The target was the hydrogenase maturation factor HypA from Azoarcus sp.

Target sequence: MHEMSLAEGIRGIVEDVARENGATRVARVVLEIGELASVEVEALRFCLDVVLKDSVADGAAVDIEAVPGSGWCMQCATVVPIAQRYDACPQCGGYQVQPTGGTEMRVKELALGD

Starting binder sequence: GSAEELKRLEEEFRRRVREKFEKYGYPDDKLVNLVIDSFIEDAYMKYSPADVEAIKAYFDRMVKLVDEVLKRLQ

Backbone model:
Amino acid sequence: MHEMSLAEGIRGIVEDVARENGATRVARVVLEIGELASVEVEALRFCLDVVLKDSVADGAAVDIEAVPGSGWCMQCATVVPIAQRYDACPQCGGYQVQPTGGTEMRVKELALGD
Amino acid sequence: GSAEELKRLEEEFRRRVREKFEKYGYPDDKLVNLVIDSFIEDAYMKYSPADVEAIKAYFDRMVKLVDEVLKRLQ
């Protein structure tokens, strides 16, 4: 349920980057959102459309790149895929799995305009 | 009291936002509920529950923005 907070944080980053680069328009925002981040992507997309309205990024393409969940299985000593926090290791069935990827919630890239 | 008034404003806000989604043919109740809940959470992060007028103004503004965004997405 954090989609508006996340969208507002993203707007802040977008505005800061645009200002630092003297850009008057942002054409595209690329986000990395991990499978383990508990973000509903479609809700985030809608919230961004709302939050970015009338900003330098109004009407920008929003690309959301999913980052697969992964964790270090201590028993197998290897990285394994997981879809949710606390999933068992798919190789051994053990629960000693520490997340190593898929918790991302960040702006990866902006396409600026003049 | 103000707690009762806020509950009424929230219910009214939920109804108004759902009406906008229905108007533009977006019947995904799951998405609609997620968006509404996120707006209500945001209101209480920005404003004191005692500031009923600010919360009402926020909801009025969000209903307008929802309408504008949905119209564009058609």
């Amino acid at each position: 349920m954090h989609e508006m907070s996340l969208a507002e944080g993203i707007r802040g980053i977008v505005e800061d980057v645009a200002r630092e680069n003297g850009a008057t328009r942002v054409a595209r925002v690329v986000l990395e959102i991990g499978e383990l981040a508990s973000v509903e992507v479609e809700a985030l997309r809608f919230c961004l459309d709302v939050v970015l309205k009338d900003s330098v990024a109004d009407g920008a393409a929003v690309d959301i790149e999913a980052v697969p969940g992964s964790g270090w299985c201590m028993q197998c000593a290897t990285v394994v895929p997981i879809a949710q926090r606390y999933d068992a290791c798919p190789q051994c069935g053990g629960y000693q799995v520490q997340p190593t990827g898929g918790t991302e919630m960040r702006v990866k890239e902006l396409a600026l305009g003049d | 009291g103000s707690a009762e008034e806020l509950k009424r404003l929230e219910e009214e806000f939920r109804r108004r936002v759902r009406e906008k989604f229905e108007k533009y043919g977006y019947p995904d109740d799951k998405l609609v509920n997620l968006v509404i809940d996120s707006f209500i959470e945001d209101a209480y992060m920005k404003y004191s529950p005692a500031d009923v007028e600010a919360i009402k103004a926020y909801f009025d503004r969000m209903v307008k923005l929802v309408d504008e965004v949905l119209k564009r997405l058609q």

All structures and effects on binding were computed with a model rather than measured.

## Variant 1: positions 26 and 41

The starting binder, the first reference, received two mutations: tyrosine 26 to arginine and glutamate 41 to aspartate. Tyr26, in a loop, had no lasting target contact, while Glu41, in helix 2, rested against target Met1. The variant came out ahead in the prediction and became the reference. Asp41 hydrogen-bonded to the backbone of Met1, whereas Arg26 found no steady partner. The shorter acid probably placed its carboxylate better, although neither mutation was tested alone.

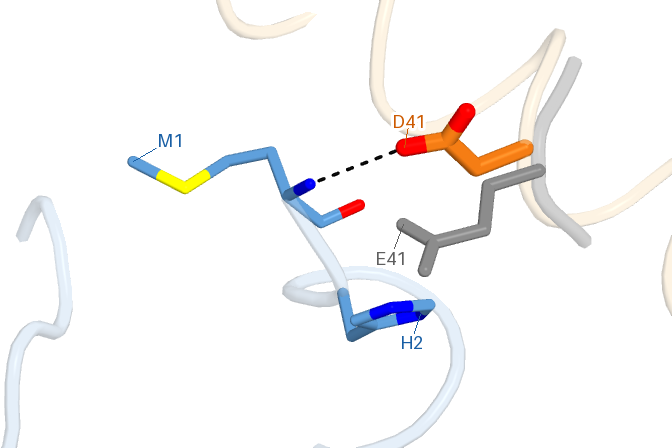
Glutamate 41 to aspartate beside target Met1 and His2, with the old side chain gray, the new one orange and target residues blue. These views use one predicted model apiece and draw its polar contacts as dashes; the text counts only contacts that most of the models share.

## Variant 2: positions 34 and 65

Leucine 34 to asparagine, in helix 2, was paired with leucine 65 to tyrosine, in helix 3. Leu34 had touched target Glu40 and Ala43, and Leu65 target Val50 and Lys53. The pair was predicted to be harmful and was dropped. Asn34 shifted to target Met1, while Tyr65 kept the old contacts and hydrogen-bonded to target Asp54. That bond and a new salt bridge from binder Lys30 to target Glu40 may not have compensated for reduced hydrophobic packing.

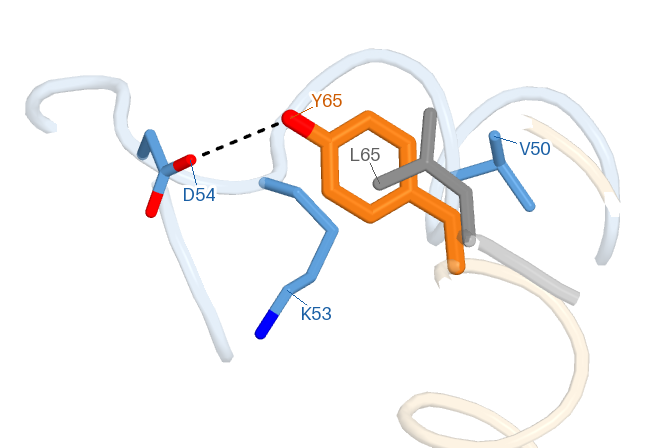
Leucine 65 to tyrosine, with target Val50, Lys53 and Asp54.

## Variant 3: positions 38 and 65

This variant changed serine 38 to tryptophan and leucine 65 to tryptophan. Ser38, in helix 2, had hydrogen-bonded to the backbone of target Glu3 and Met4; Leu65 had met target Val50 and Lys53. It ranked far worse than the reference, and the binder could not be placed reliably. An indole plausibly needed more room than existed so near the target backbone.

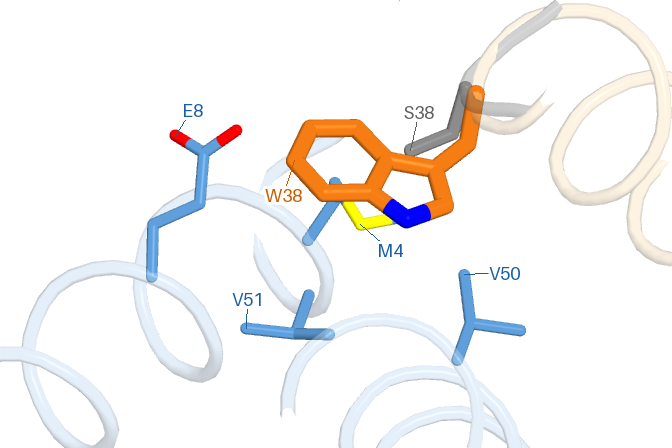
Serine 38 to tryptophan, with the reference superposed on the variant, and target Met4, Glu8, Val50 and Val51.

## Variant 4: positions 42 and 72

The mutations were aspartate 42 to tyrosine and arginine 72 to serine. Asp42, in helix 2, had touched target Met4 near the like charge of Glu8, and Arg72, in helix 3, had formed a salt bridge with target Asp58. Together they were expected to help slightly, and both entered the reference.

Tyr42 lay across target Met4, Ser5 and Glu8, while Ser72 only grazed target Lys53. Salt bridges from binder Lys46 and Glu68 to target Glu8 and Lys53, respectively, also disappeared. Broader packing and relief of repulsion may have narrowly outweighed these losses.

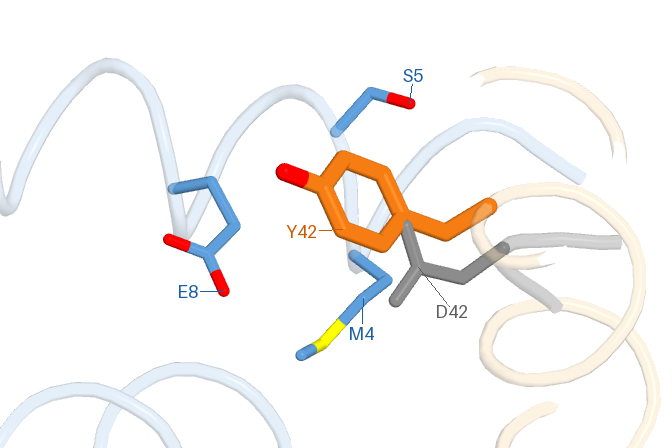
Aspartate 42 to tyrosine, with target Met4, Ser5 and Glu8.

## Variant 5: positions 34 and 38

Leucine 34 to isoleucine accompanied serine 38 to leucine. In the reference, Leu34 touched target Met1 and Glu40, and Ser38 bonded to the backbone of target Glu3 and Met4. The variant fell far behind in the prediction, with no dependable binding arrangement. Losing the hydroxyl and adding bulk was a likely cause, though isoleucine's different branching may have contributed.

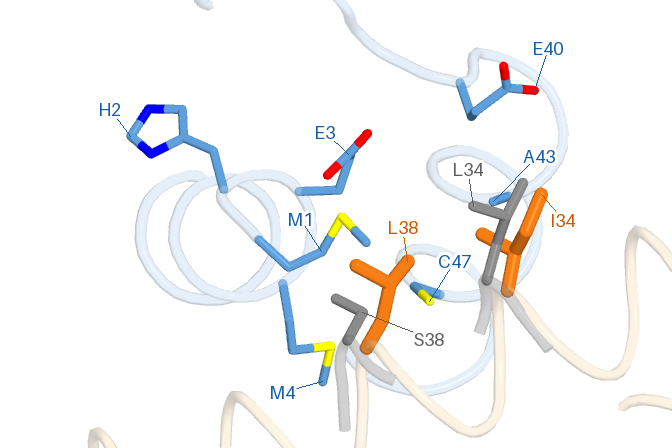
Serine 38 to leucine and leucine 34 to isoleucine, with target Met1 through Met4, Glu40, Ala43 and Cys47.

## Variant 6: positions 35 and 39

Helix 2 received valine 35 to tryptophan and phenylalanine 39 to histidine. Val35 had contacted target Ala43 and Phe46, and Phe39 target Met4 and Val50. The combination was predicted to be very harmful, and the binder's position became uncertain. This nonpolar surface may have been poorly matched by the oversized tryptophan, the more polar histidine or both.

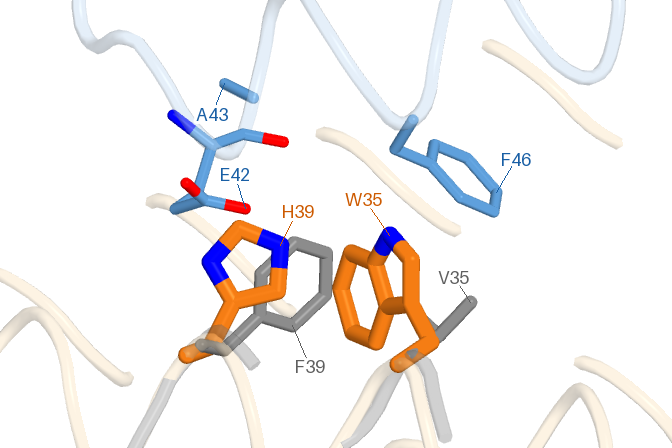
Phenylalanine 39 to histidine and valine 35 to tryptophan, with the binders superposed, and target Glu42, Ala43 and Phe46.

## Variant 7: positions 39 and 66

Phenylalanine 39 to arginine was combined with valine 66 to tryptophan. Phe39 had covered target Met4 and Val50, while Val66, in helix 3, had leaned on target Phe46. The result ranked far worse and gave no trustworthy complex. Burying a charge is costly, which could explain the decline, as could crowding at Phe46.

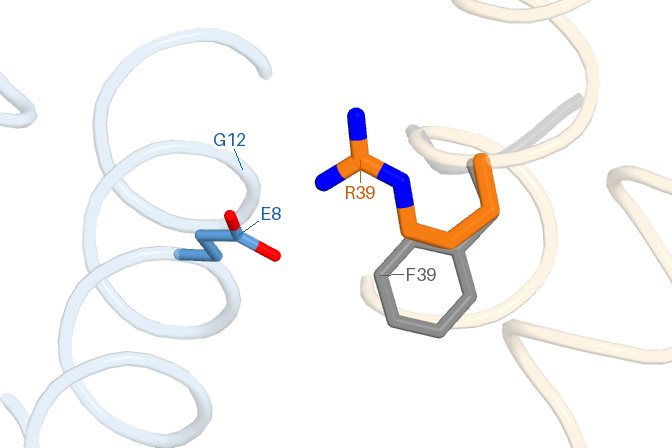
Phenylalanine 39 to arginine, with the binders superposed, and target Glu8 and Gly12.

## Variant 8: position 41

A single mutation, aspartate 41 to valine, replaced the residue that hydrogen-bonded to the backbone of target Met1. It was expected to hurt greatly, and no reliable docking emerged. Valine's side chain cannot form that bond, and its branched shape is unfavorable in helices, so both effects may have mattered.

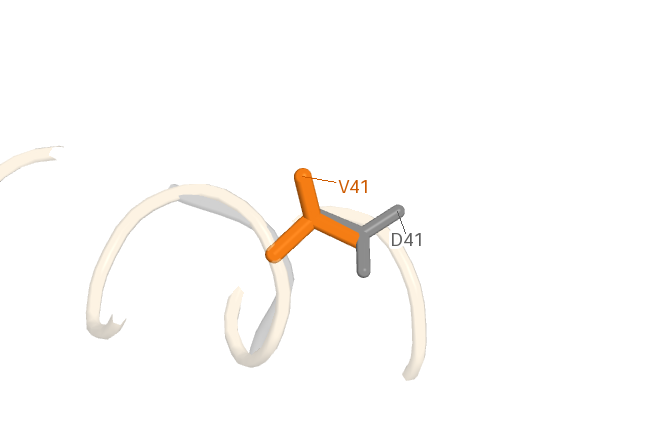
Aspartate 41 to valine, with the binders superposed.

## Variant 9: positions 38 and 69

Serine 38 to isoleucine came with valine 69 to tyrosine. Ser38 had bonded to the backbone of target Glu3 and Met4, and Val69, in helix 3, had touched target Phe46, Asp49 and Val50. The prediction put this variant far behind the reference.

Ile38 touched target Met1, Glu3 and Met4 without hydrogen bonding. Tyr69 kept valine's contacts, reached target Lys53 and hydrogen-bonded to Asp49. Elsewhere, binder Leu31 and Leu34 lost packing, and binder Asp28 approached the like-charged target Glu42, suggesting that the larger residues had shifted the interface.

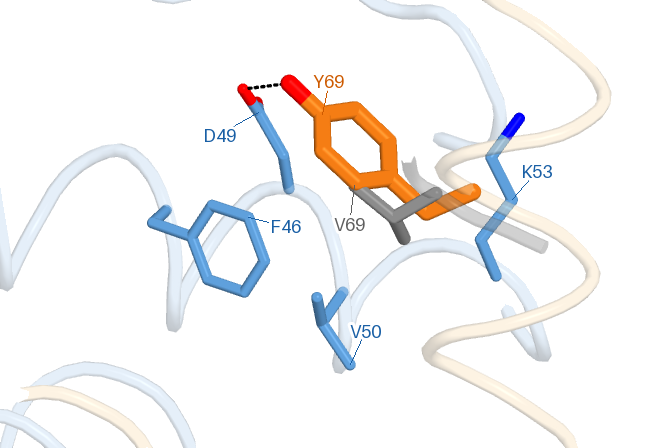
Valine 69 to tyrosine, with target Phe46, Asp49, Val50 and Lys53.

## Variant 10: positions 38 and 42

Here the mutations were serine 38 to alanine and tyrosine 42 to histidine. Ser38 had engaged the backbone of target Glu3 and Met4, and Tyr42 had covered target Met4, Ser5 and Glu8. The variant ranked worse. Ala38 made only glancing contact, and His42 lost Ser5 but hydrogen-bonded to Glu8, which also regained its salt bridge with binder Lys46. Since alanine was unlikely to cause crowding, the missing serine hydroxyl or the smaller ring at 42 seemed responsible.

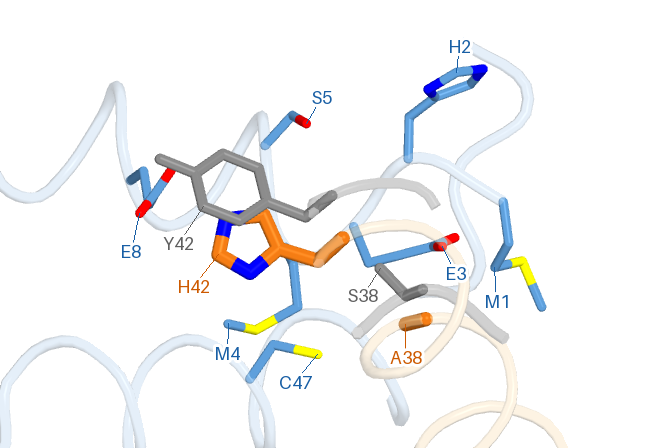
Tyrosine 42 to histidine and serine 38 to alanine, with target Met1 through Ser5, Glu8 and Cys47.

## Variant 11: positions 38 and 41

Serine 38 to tryptophan was joined by aspartate 41 to phenylalanine. Both old residues had hydrogen-bonded to the target backbone, Ser38 at Glu3 and Met4 and Asp41 at Met1. The pair was predicted to be severely harmful, leaving the binding geometry unresolved. Large aromatic groups probably could not reproduce those close polar contacts.

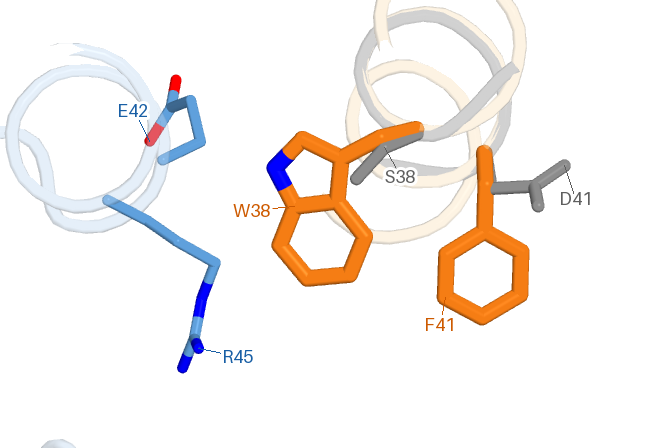
Serine 38 to tryptophan and aspartate 41 to phenylalanine, with the binders superposed, and target Glu42 and Arg45.

## Variant 12: positions 65 and 69

Helix 3 received leucine 65 to phenylalanine and valine 69 to leucine. Leu65 had met target Val50 and Lys53, and Val69 target Phe46, Asp49 and Val50. This variant ranked far worse, without a well-defined position on the target. Both replacements were hydrophobic but larger, which suggested limited space around Val50.

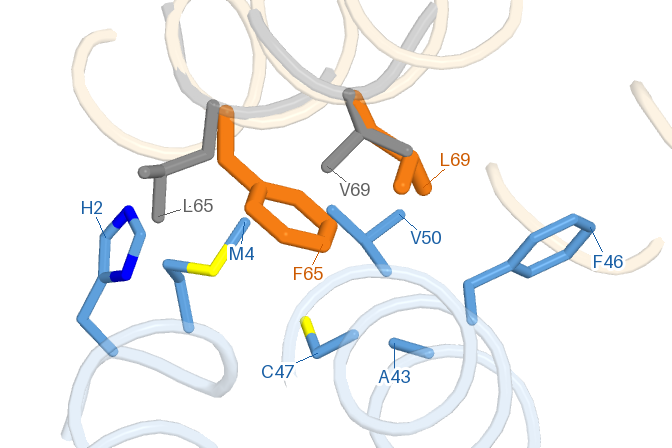
Leucine 65 to phenylalanine and valine 69 to leucine, with the binders superposed, and target residues including Met4, Phe46 and Val50.

## Variant 13: positions 38 and 42

Serine 38 to leucine was tested with tyrosine 42 to lysine. Ser38 had bonded to the backbone of target Glu3 and Met4, while Tyr42 had spanned target Met4, Ser5 and Glu8. The mutations were expected to hurt badly, and the modelled contacts were unreliable. Any attraction between lysine and Glu8 apparently could not offset the loss of the serine and the ring.

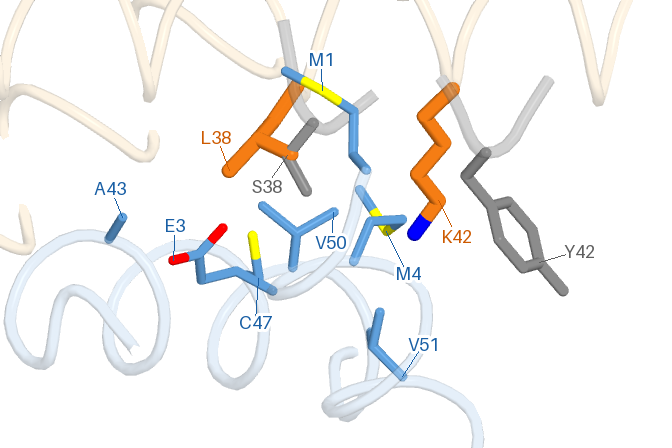
Serine 38 to leucine and tyrosine 42 to lysine, with target residues including Met1, Glu3, Met4 and Cys47.

## Variant 14: position 65

Leucine 65 to isoleucine altered a side chain lying against target Val50 and Lys53. It was predicted to be harmless but offered no clear gain, so the reference kept leucine. Ile65 held the same partners, although binder Asp37 lost touch with target Met1. The site seemed to tolerate different branching at equal volume.

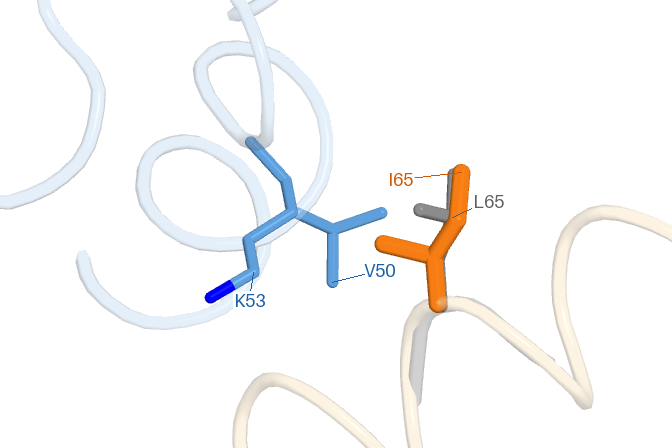
Leucine 65 to isoleucine, with target Val50 and Lys53.

## Variant 15: positions 66 and 72

Valine 66 to methionine was paired with serine 72 to tryptophan. Val66 had rested on target Phe46, and Ser72 had just brushed target Lys53. The variant came out far behind in the prediction. With no convincing placement of the binder, contacts could not explain why, although added bulk at either site was a possibility.

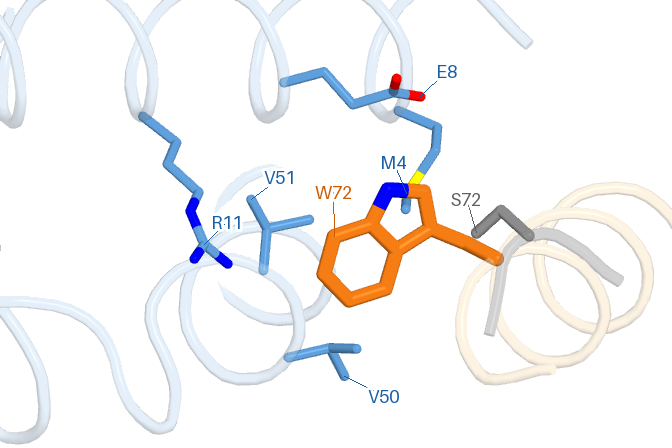
Serine 72 to tryptophan, with the binders superposed, and target Met4, Glu8, Arg11, Val50 and Val51.

## Variant 16: position 39

Phenylalanine 39 to methionine replaced the ring that touched target Met4 and Val50. The mutation was predicted to be slightly helpful and was carried into the reference. Met39 retained both partners, and binder Met62 now reached target Met4. A flexible hydrophobic chain may have let neighboring residues settle more closely.

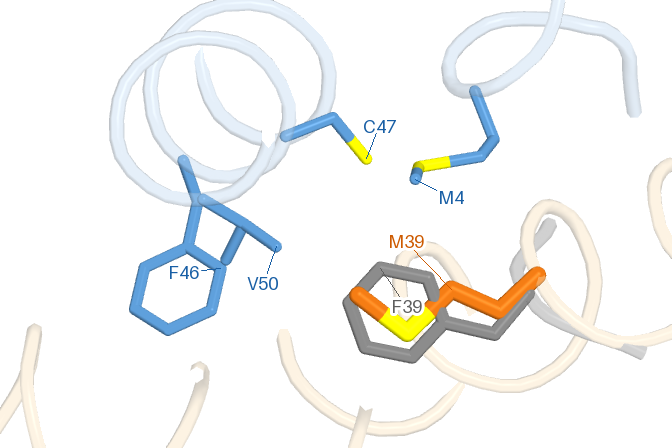
Phenylalanine 39 to methionine, with target Met4, Phe46, Cys47 and Val50.

## Variant 17: positions 42 and 72

Tyrosine 42 to phenylalanine accompanied serine 72 to glutamine. Tyr42 had covered target Met4, Ser5 and Glu8, while Ser72 had scarcely reached target Lys53. The variant ranked about level, and the reference stood. Phe42 kept the ring contacts and made a backbone hydrogen bond with target His2, and Gln72 bonded to Lys53, but binder Asp41 lost its bond to target Met1. Gains and losses may have cancelled, and the tyrosine hydroxyl appeared dispensable here.

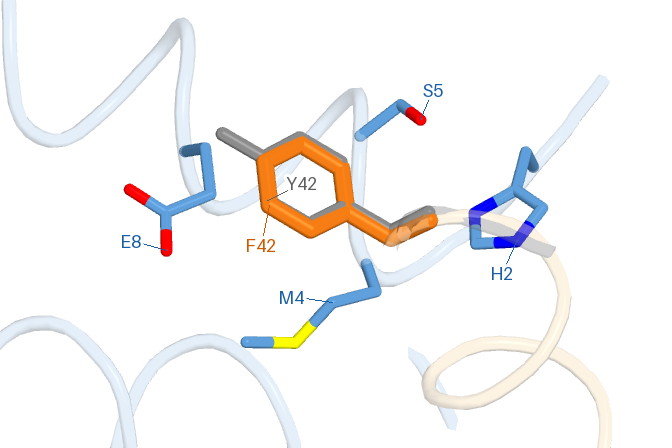
Tyrosine 42 to phenylalanine, with target His2, Met4, Ser5 and Glu8.

## What the predictions favored

Variant 16 was the best overall, with the sequence: GSAEELKRLEEEFRRRVREKFEKYGRPDDKLVNLVIDSMIDYAYMKYSPADVEAIKAYFDRMVKLVDEVLKSLQ

It carried Arg26, Met39, Asp41, Tyr42 and Ser72, ranked far better than the starting binder and had a confidently predicted interface.

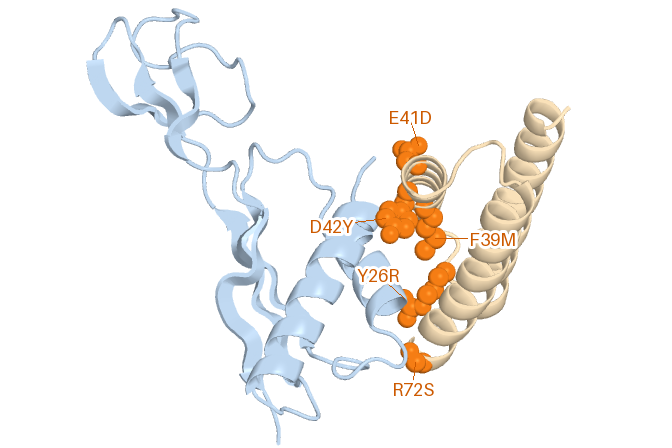
The whole final complex, with the target pale blue, the binder pale orange and side chains that differ from the start as orange spheres.

The predictions favored short polar side chains facing the target's N-terminal backbone. Binder Asp41 hydrogen-bonded there, and its replacement by valine alone caused a large decline. Ser38 did so in earlier references, though the final model showed only close packing. Every variant lacking it ranked lower, always with a second mutation present. At binder position 42, tyrosine or phenylalanine suited target Met4, Ser5 and Glu8.

The remaining interface was largely hydrophobic. Binder Leu31 and Leu34 covered target Ala43, while binder Phe21, Val35, Val66, Val69 and Leu70 surrounded target Phe46. Beside target Val50, the predictions slightly preferred methionine to phenylalanine at binder position 39 and accepted leucine or isoleucine at 65.

On the evidence of paired mutations, the predictions argued against enlarging binder positions 35, 38, 65, 66 and 69, or putting polar residues at 34 and 39. They favored snug nonpolar packing and close contact with the target's N-terminus over extra hydrogen bonds or salt bridges at the rim.